Target, a tail protein: MTDLEMIGQAYVEWYHCNDKIHTVYEELKSHMEDSSPTITDYTDESFKNTLSLLSEKMLNCLHEATQAYDELNGLMLNYLIKQAS

Starting minibinder: NSSSSAAALAVLEEIAEIVAQIPFLTPEQKEMLLKALAVIAGVSDEEYEELKEELEEAEEEAEEAAQ

Predicted starting complex, target first:
């Protein structure tokens, strides 16, 4: 696999992780749809439990996306260093 | 309990700084995550407005560092 093919694969993986973040964001937004403008109006336990699950899911996706982004940047930096030599 | 709320606010402020530095998140995605966490933590409306200001300030700092 060439350096550019490796970068391309890493970009696709990062893009997929980022797309999952967008999906979870839309779920969070939908869950909070028609919500009161005040934080204290969200007192229902069932609502908070679902919100906790969605927030955890988003944080997990962020962790994966950050790792993929770091890998992509590392591959790109290595390619640039090779080009400069 | 204001003492408990103050501790939660401090943790959320740290999370806001971390989230602000993530270059592939939109401001809307950052704010939604922070709002969800603020609801879960049970902070006040005033504390949440403070968190939003902290997020915006952290985003400005991240943009300046990237220039």
């Amino acid at each position: 696999m060439t350096d550019l093919e490796m970068i391309g694969q890493a970009y696709v993986e990062w893009y997929h992780c980022n797309d999952k973040i967008h999906t979870v964001y839309e779920e969070l937004k939908s869950h909070m749809e028609d919500s009161s403008p005040t934080i204290t109006d969200y007192t229902d336990e069932s609502f908070k439990n679902t919100l906790s699950l969605l927030s955890e899911k988003m944080l997990n996706c962020l962790h994966e996306a950050t790792q993929a982004y770091d890998e992509l940047n590392g591959l790109m930096l290595n390619y640039l260093i090779k080009q400069a030599s | 309990n204001s003492s408990s709320s103050a501790a939660a606010l401090a943790v959320l402020e740290e999370i806001a700084e971390i989230v602000a530095q993530i270059p592939f998140l939109t401001p809307e995605q950052k704010e939604m995550l922070l709002k969800a966490l603020a609801v879960i933590a049970g902070v006040s409306d005033e504390e949440y407005e403070e968190l939003k200001e902290e997020l915006e300030e952290a985003e400005e700092e991240a943009e300046e560092a990237a220039q």

All structures and binding effects described here came from computation, and none was measured.

Round 1 made the replacements F24V+Q29L+A36M+Y48F, after which the predicted affinity was far lower than that of the starting design, the first baseline. Binder F24 had lain among target W14, I21, L62, A65, T66 and Y69, a largely hydrophobic patch suited to an aromatic ring. Valine may have left it underfilled, while methionine at binder position 36 may have crowded target L51. The variant could not be placed reliably on the target, so both ideas remained guesses, and the baseline stood.

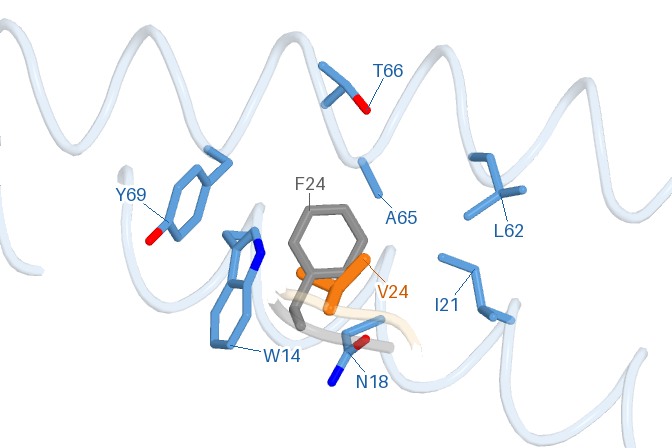
F24V, with the variant laid onto the earlier pose, showing the old side chain in gray, the new one in orange and target residues including W14, I21 and Y69 in blue. Each close-up shows one of several predicted models, with close polar atoms joined by dashes; the text goes by what most predictions agree on, which may be fewer bonds.

In round 2, the outcome of E28F+K35D was a large predicted loss of binding. Binder E28 had only grazed target Y25, whereas binder K35 had rested against target M32 and I39. Lysine has a long hydrocarbon stem that can cover such nonpolar groups, and the short, charged aspartate was plausibly a poor substitute. No dependable complex emerged to check this, and neither replacement was kept.

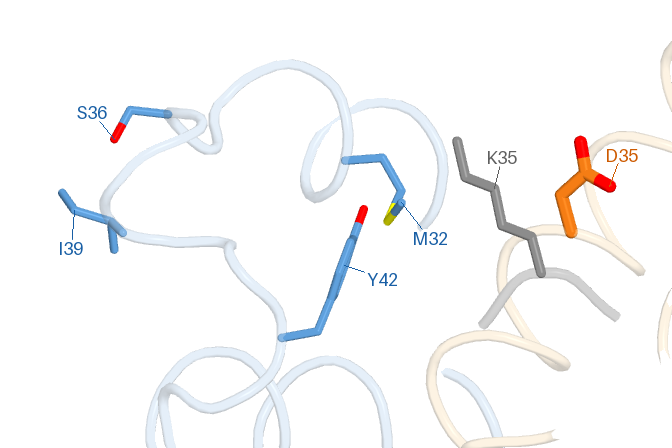
Binder K35D beside target M32, S36, I39 and Y42.

Round 3 tried Q29M+D45Q, and in the prediction this variant seemed to bind more strongly than the baseline. Binder M29 kept the glutamine's contact with target Y25 and also reached target H22, as suits a flexible sulfur-containing chain near aromatic rings. Binder Q45 preserved the hydrogen bond to the backbone of target I39 and added contact with target T38. Elsewhere, binder E28 gained a hydrogen bond to target Y25 and a salt bridge with target K29. Either replacement could have been responsible, and both entered the baseline.

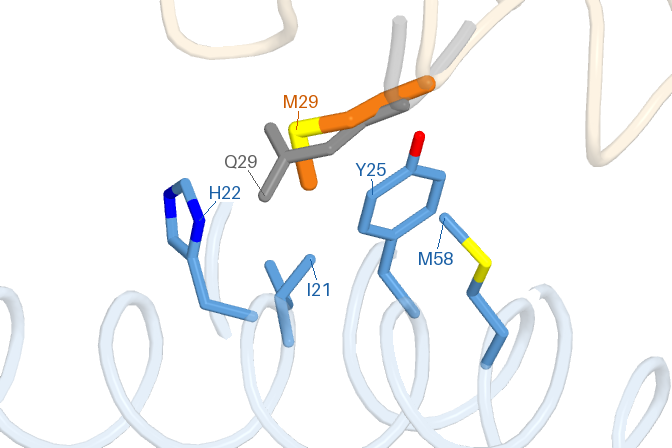
Binder Q29M with target I21, H22, Y25 and M58.

The K35R+L37Y+A38I+E49N variant of round 4 probably bound far more weakly, by the computed comparison. In the baseline, binder K35 met target M32 and I39, binder L37 and A38 just skirted the target, and binder E49 had no lasting contact. Larger side chains along the binder's second helix may have hindered its approach, but there was no trustworthy bound structure to show it. The set was dropped.

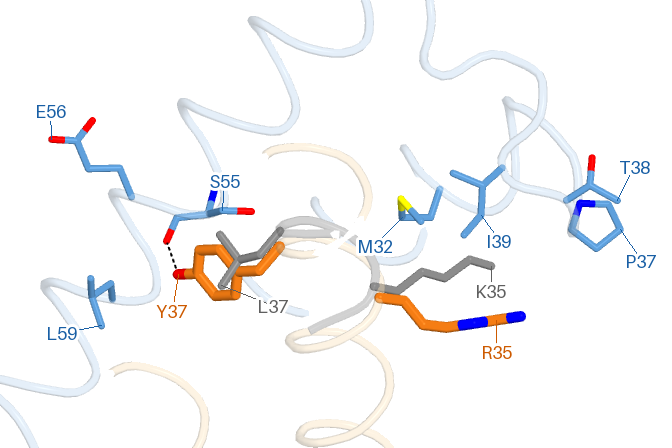
Binder K35R+L37Y with target residues including M32, I39, S55 and L59.

Taken as a pair, P23L+L33F in round 5 appeared to weaken predicted binding greatly. Binder P23 had leaned on target Y69, which leucine hardly reached, and removing proline may also have loosened the loop. Binder F33 retained the contacts with target M58 and L59 and added target S55, but binder M32 and A36 both lost target L28. The bigger ring perhaps propped the helices apart. The baseline was retained.

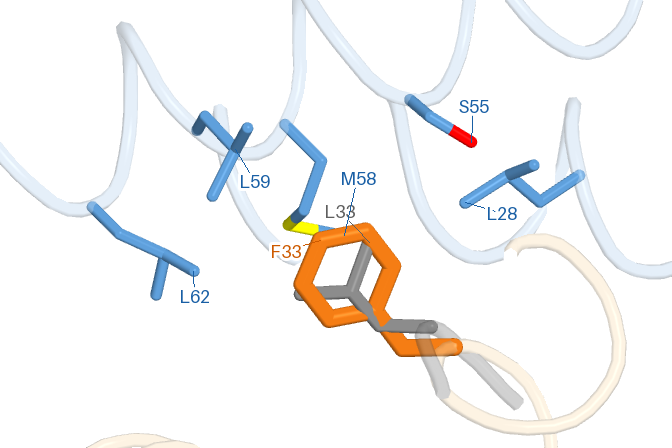
Binder L33F among target L28, S55, M58, L59 and L62.

After I22M+M29Y+L33T+I40N in round 6, the modelled affinity was much lower, and the variant was set aside. Binder L33 had covered target M58 and L59, and binder I40 had sat against target L51 and S52. Threonine and asparagine are more polar and costlier to bury, which offered a likely explanation. With no credible binding arrangement, however, their effects could not be separated from those at binder positions 22 and 29.

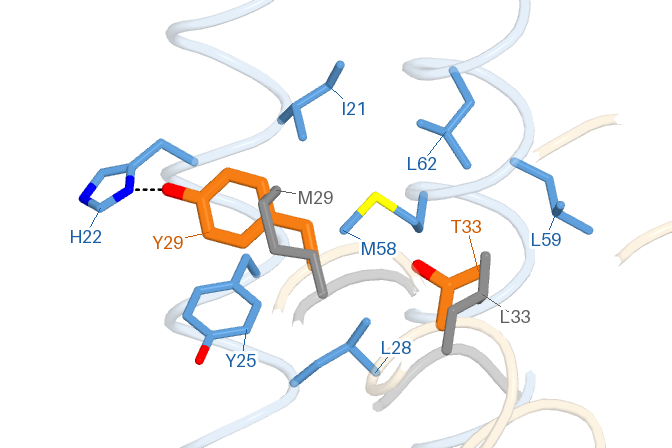
Binder M29Y+L33T with target residues including H22, Y25, M58 and L59.

The outcome of L37I+Q45R in round 7 was a loss of predicted binding. Binder R45 touched target I39 but lacked the glutamine's hydrogen bond to that residue's backbone and its contact with target T38. Binder I37 gave up the leucine's faint contacts, and binder K35 and Y48 came away from target I39. This suggested that the backbone hydrogen bond helped to seat that end of the binder. Neither replacement went forward.

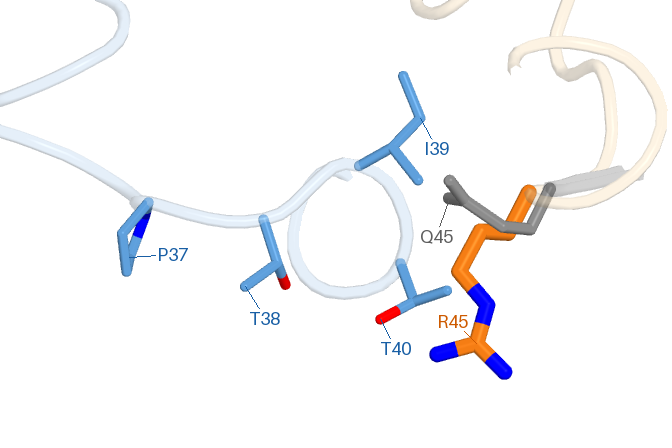
Binder Q45R next to target P37, T38, I39 and T40.

In round 8, it seemed from the modelling that F24W+M29F+I40V+Y48F bound far less strongly than the baseline. Binder W24 gained a hydrogen bond to target N18 but lost target I21. Binder F29 kept target Y25 and exchanged target H22 for I21, M58 and L62, while binder E28 lost its polar links. Binder V40 and F48 kept their predecessors' partners. The contacts did not clearly explain so large a fall, although the bulkier rings at binder positions 24 and 29 may have fitted awkwardly. The baseline stood.

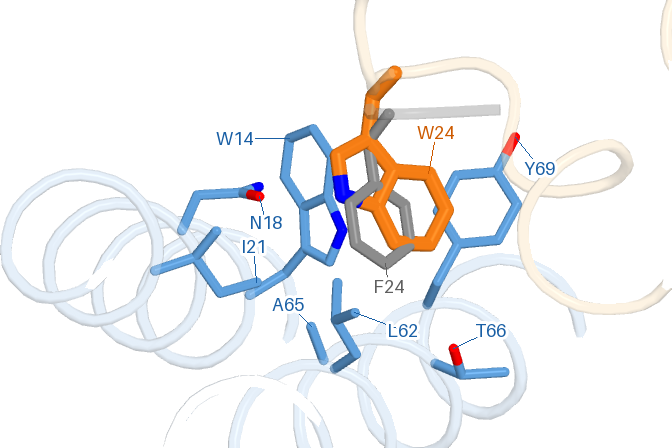
Binder F24W with target residues including W14, N18, I21 and Y69.

Round 9 brought L25R+V43T, a variant expected to bind much more weakly. Binder L25 had made a leucine-to-leucine contact with target L62, while binder V43 lay at the fringe of target I39. Putting arginine's charge against a hydrophobic surface seemed the likelier problem, though the variant's position on the target was left unresolved. It was discarded.

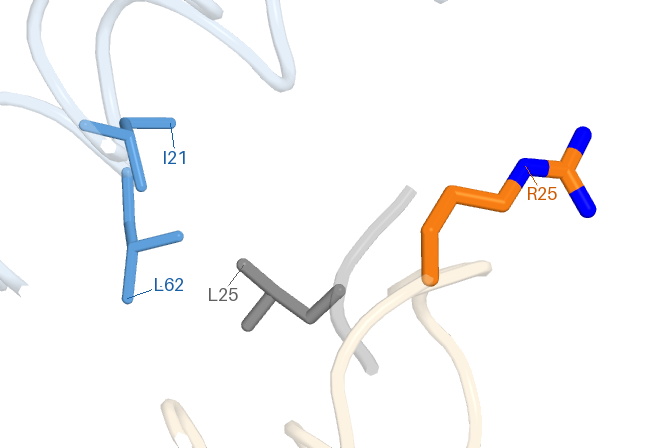
Binder L25R near target I21 and L62, with the variant superimposed on the earlier pose.

Taken together, A36S+V43L in round 10 appeared neutral for predicted binding. Binder S36 met target L28 and L51 just as alanine had, suggesting that a small hydroxyl group could be accommodated there. Binder L43 stayed peripheral, brushing target T40 as well as I39. With no clear gain, the baseline was unchanged.

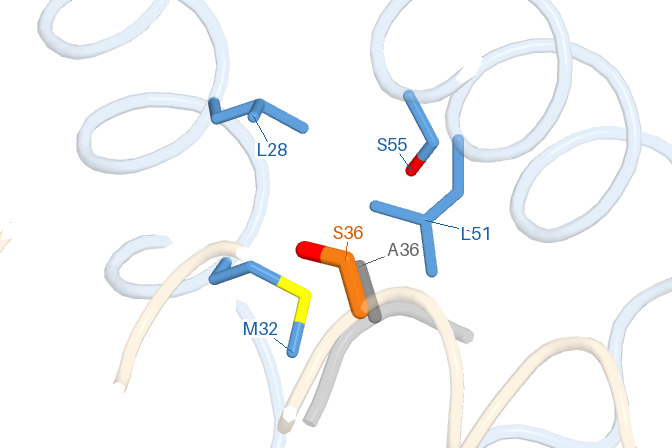
Binder A36S amid target L28, M32, L51 and S55.

After F24W+E28Q+A36Q+V39F in round 11, the computed affinity was far lower. Glutamine could not reproduce the salt bridge from binder E28 to target K29, and the other replacements all enlarged side chains already in contact with the target. Binder A36, for example, had faced target L28 and L51, unpromising surroundings for a long polar group. Crowding was plausible but unconfirmed, since no convincing complex was obtained. Nothing was carried forward.

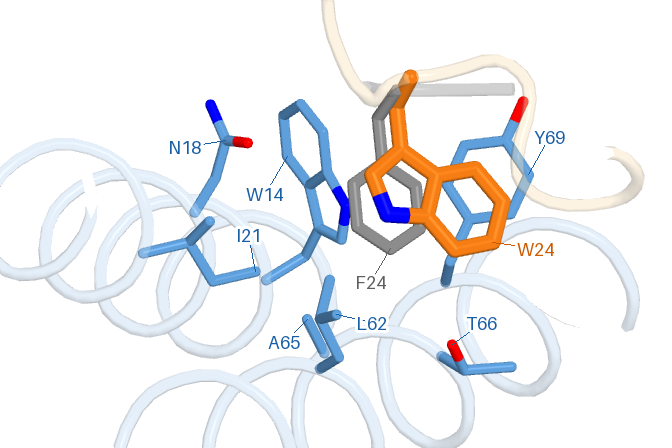
Binder F24W, with the variant overlaid on the earlier pose, near target residues including W14, A65, T66 and Y69.

The outcome of M32L+V39I in round 12 was a predicted gain in binding. Binder L32 touched the same target residues as the methionine had, Y25, L28, K29 and M32, possibly with less flexibility to lose on binding. Binder I39, one carbon larger than valine, kept target I39, Y42 and L51 and extended to target K48. These conservative replacements may have tightened an existing hydrophobic fit, and together they formed the new baseline.

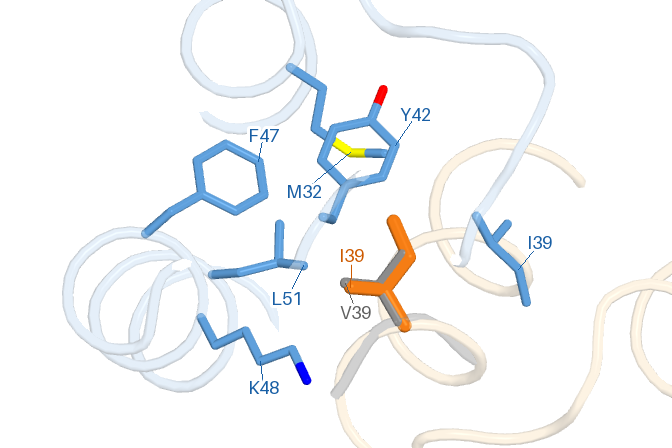
Binder V39I with target residues including I39, Y42, K48 and L51.

Round 13 tested F24Y+L33M+L37Q+A38H, which seemed in the prediction to bind far less strongly than the baseline. Tyrosine added a hydroxyl where binder F24 had nestled against target W14, A65 and Y69, and glutamine put an amide where binder L37 had met target L59. Added polarity on nonpolar surfaces could have been costly, but the new contacts could not be established and no single replacement could be blamed. The set was rejected.

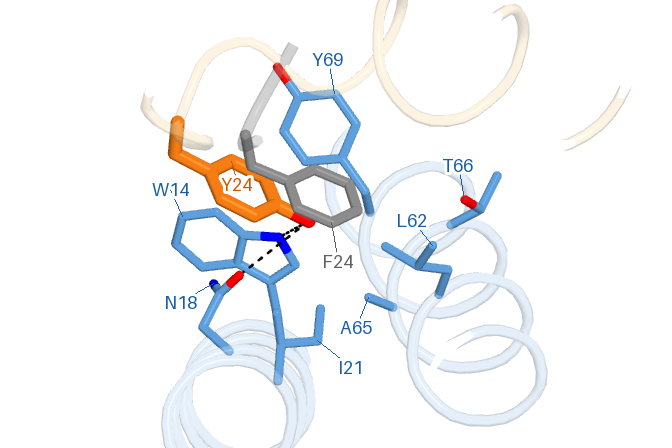
Binder F24Y with target residues including W14, I21, A65 and Y69.

The A10E+V19L+L25M+K30R variant of round 14 probably bound more strongly, as computed, and became the baseline. Binder M25 maintained contact with target L62, and binder L19 now lightly reached it too. Binder M29 gained target I21 and M58. Binder E10 and R30 had no persistent target partners, so any contribution from them was presumably indirect. Binder E28 lost its hydrogen bond and salt bridge, which implied that those links were dispensable in this setting.

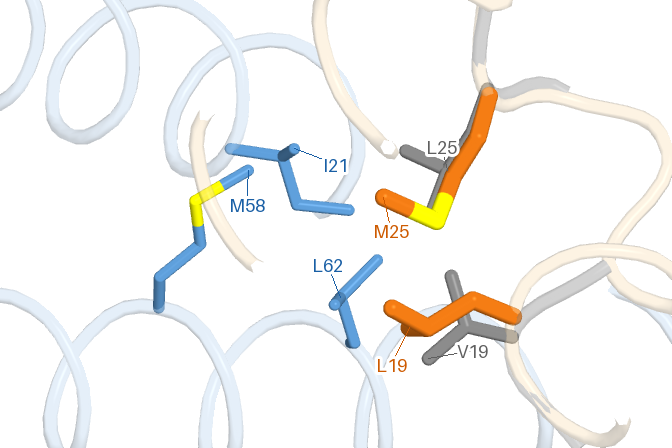
Binder L25M+V19L beside target I21, M58 and L62.

Taken by themselves, E17K+S44T in round 15 appeared to leave predicted binding about the same. Binder position 17 did not engage the target with either charge, and binder T44 only skimmed target I39, as serine had. Binder K35 picked up target Y42 without evident benefit. The pair was not adopted.

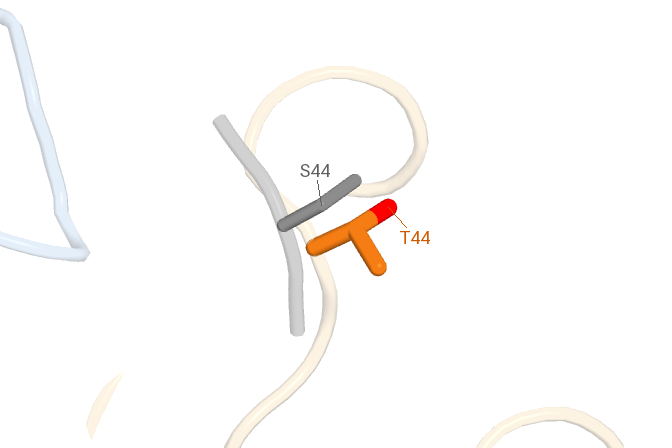
Binder S44T, with no target residue near enough to be drawn.

After L32I+L33Q in round 16, the predicted affinity was lower. Binder Q33 formed hydrogen bonds to the side chain and backbone of target S55 while staying against target M58 and L59. However, binder I32, which branches closer to the backbone than leucine, lost target L28, as did binder A36. New hydrogen bonds must repay the cost of stripping water from polar groups, and here they may not have offset both that cost and the lost packing. The baseline held.

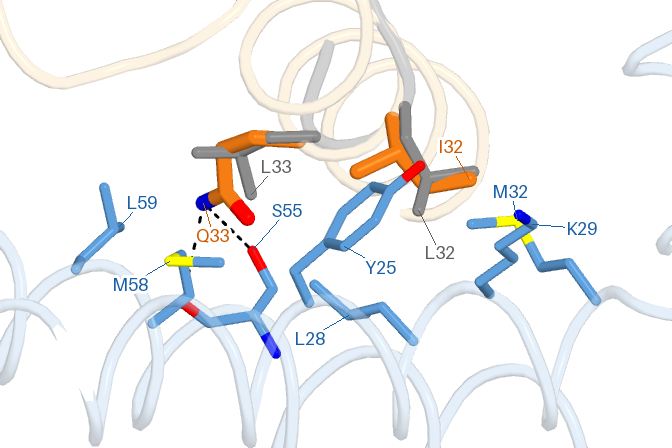
Binder L33Q+L32I with target residues including Y25, L28, S55, M58 and L59.

In round 17, the outcome of L9F+A36V+I40V+S44T was a gain in modelled binding, and the whole set was carried forward. Binder V36 brought more hydrocarbon to the alanine's partners, target L28, M32 and L51, while the smaller binder V40 still reached target L51 and S52. Binder F9 stayed off the interface and T44 remained marginal. Binder L37 gained target L59, though binder F24 and M29 lost target I21. Shifting bulk between neighboring helical turns may have improved the fit, but neither valine was tested alone.

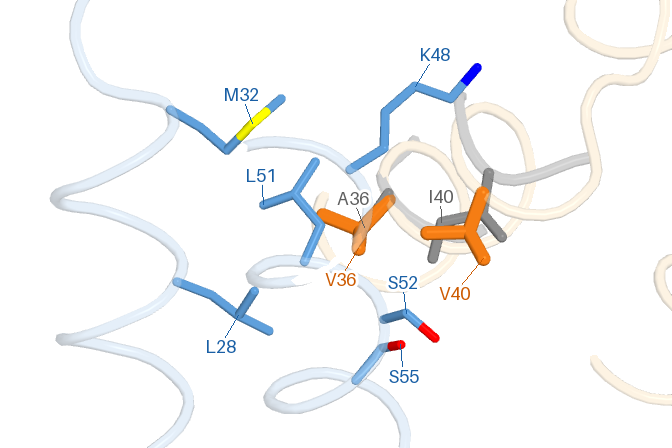
Binder A36V+I40V with target residues including L28, M32, L51 and S52.

It seemed in round 18 that L19H+V40A had far weaker predicted binding than the baseline. Binder A40 still met target S52 but fell short of target L51, which both isoleucine and valine had reached. Binder H19 lost the leucine's slight contact with target L62. A gap beside target L51 was a reasonable explanation, although histidine might also have disturbed the binder's own fold. Both replacements were dropped.

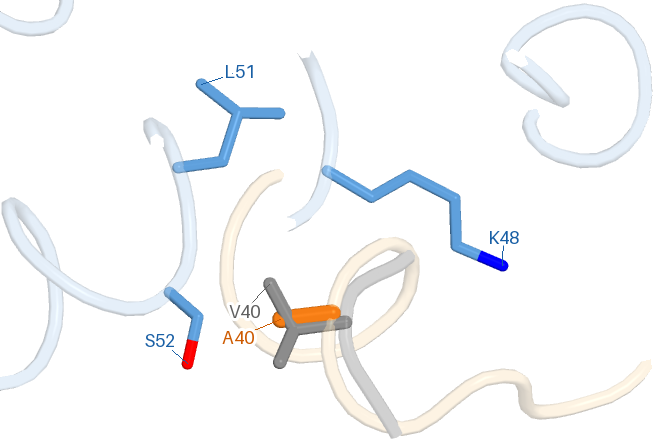
Binder V40A facing target K48, L51 and S52.

The L32W+K35T+V36W+V40M variant of round 19 was predicted to bind much more weakly and was not kept. Binder L32 and V36 had shared target L28 and M32, a surface that probably lacked room for tryptophans. Threonine was also likely too short to replace binder K35, which by then made hydrogen bonds to target S35 and the backbone of target S36. The bound geometry was too uncertain to confirm either inference.

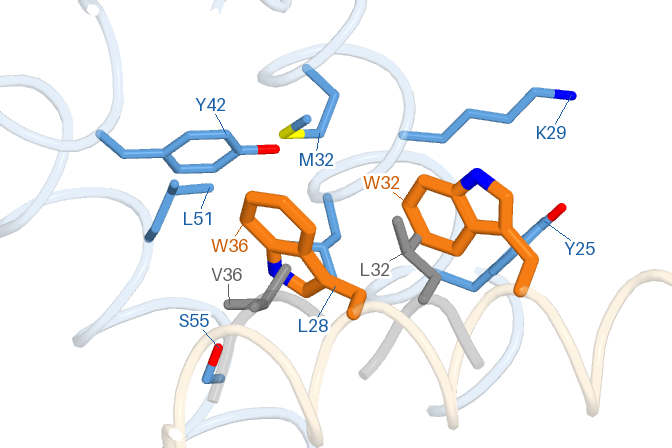
Binder L32W+V36W with target residues including Y25, L28, M32 and L51.

The best design overall came from round 17 and also carried the replacements of rounds 3, 12 and 14. Its predicted binding was far better than that of the starting design, and its interface was modelled with confidence.

Final minibinder: NSSSSAAAFEVLEEIAEILAQIPFMTPEMRELLLKVLAIVAGVTQEEYEELKEELEEAEEEAEEAAQ

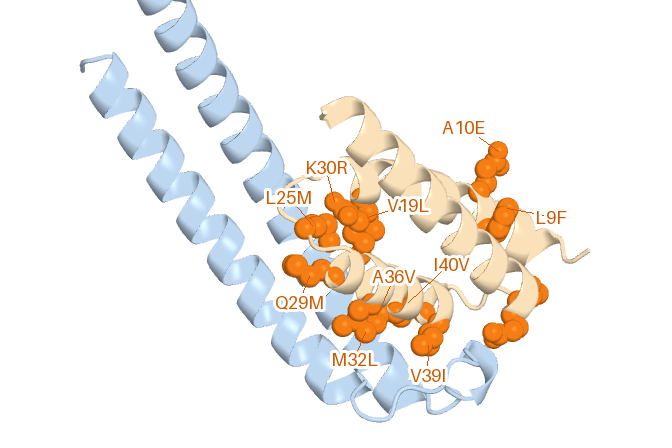
The whole final complex, with the target in pale blue, the binder in pale orange and side chains that differ from the start as orange spheres.

Against this target, the predictions favored a binder helix with a face of medium-sized hydrophobic side chains. Binder M29 and L32 lay against target Y25, binder L32 and V36 shared target L28 and M32, and binder L33 and L37 covered target M58 and L59 respectively. Binder V36, I39 and V40 gathered around target L51. Because replacements always came in groups, these were preferences for combinations, and the share of each position remained uncertain.

At one end of that helix, the favored designs kept binder P23 against target Y69, a phenylalanine at binder position 24 among target W14, A65, T66 and Y69, and leucine or methionine at binder position 25 against target L62. At the other end, a target loop offered polar partners to long side chains. Binder K35 hydrogen-bonded to target S35 and the S36 backbone, and binder Q45 to the backbone of target P37 and I39, while binder Y48 rested on target I39.

The predictions disfavored sets that replaced binder F24 or K35, put aromatic rings at binder positions 29, 32, 33, 36 or 39, brought polar or charged groups to binder positions 25, 33, 37 or 40, or shrank binder position 40 to alanine. They favored modest adjustments of hydrophobic size and shape, with the hydrogen bonds to the target loop preserved.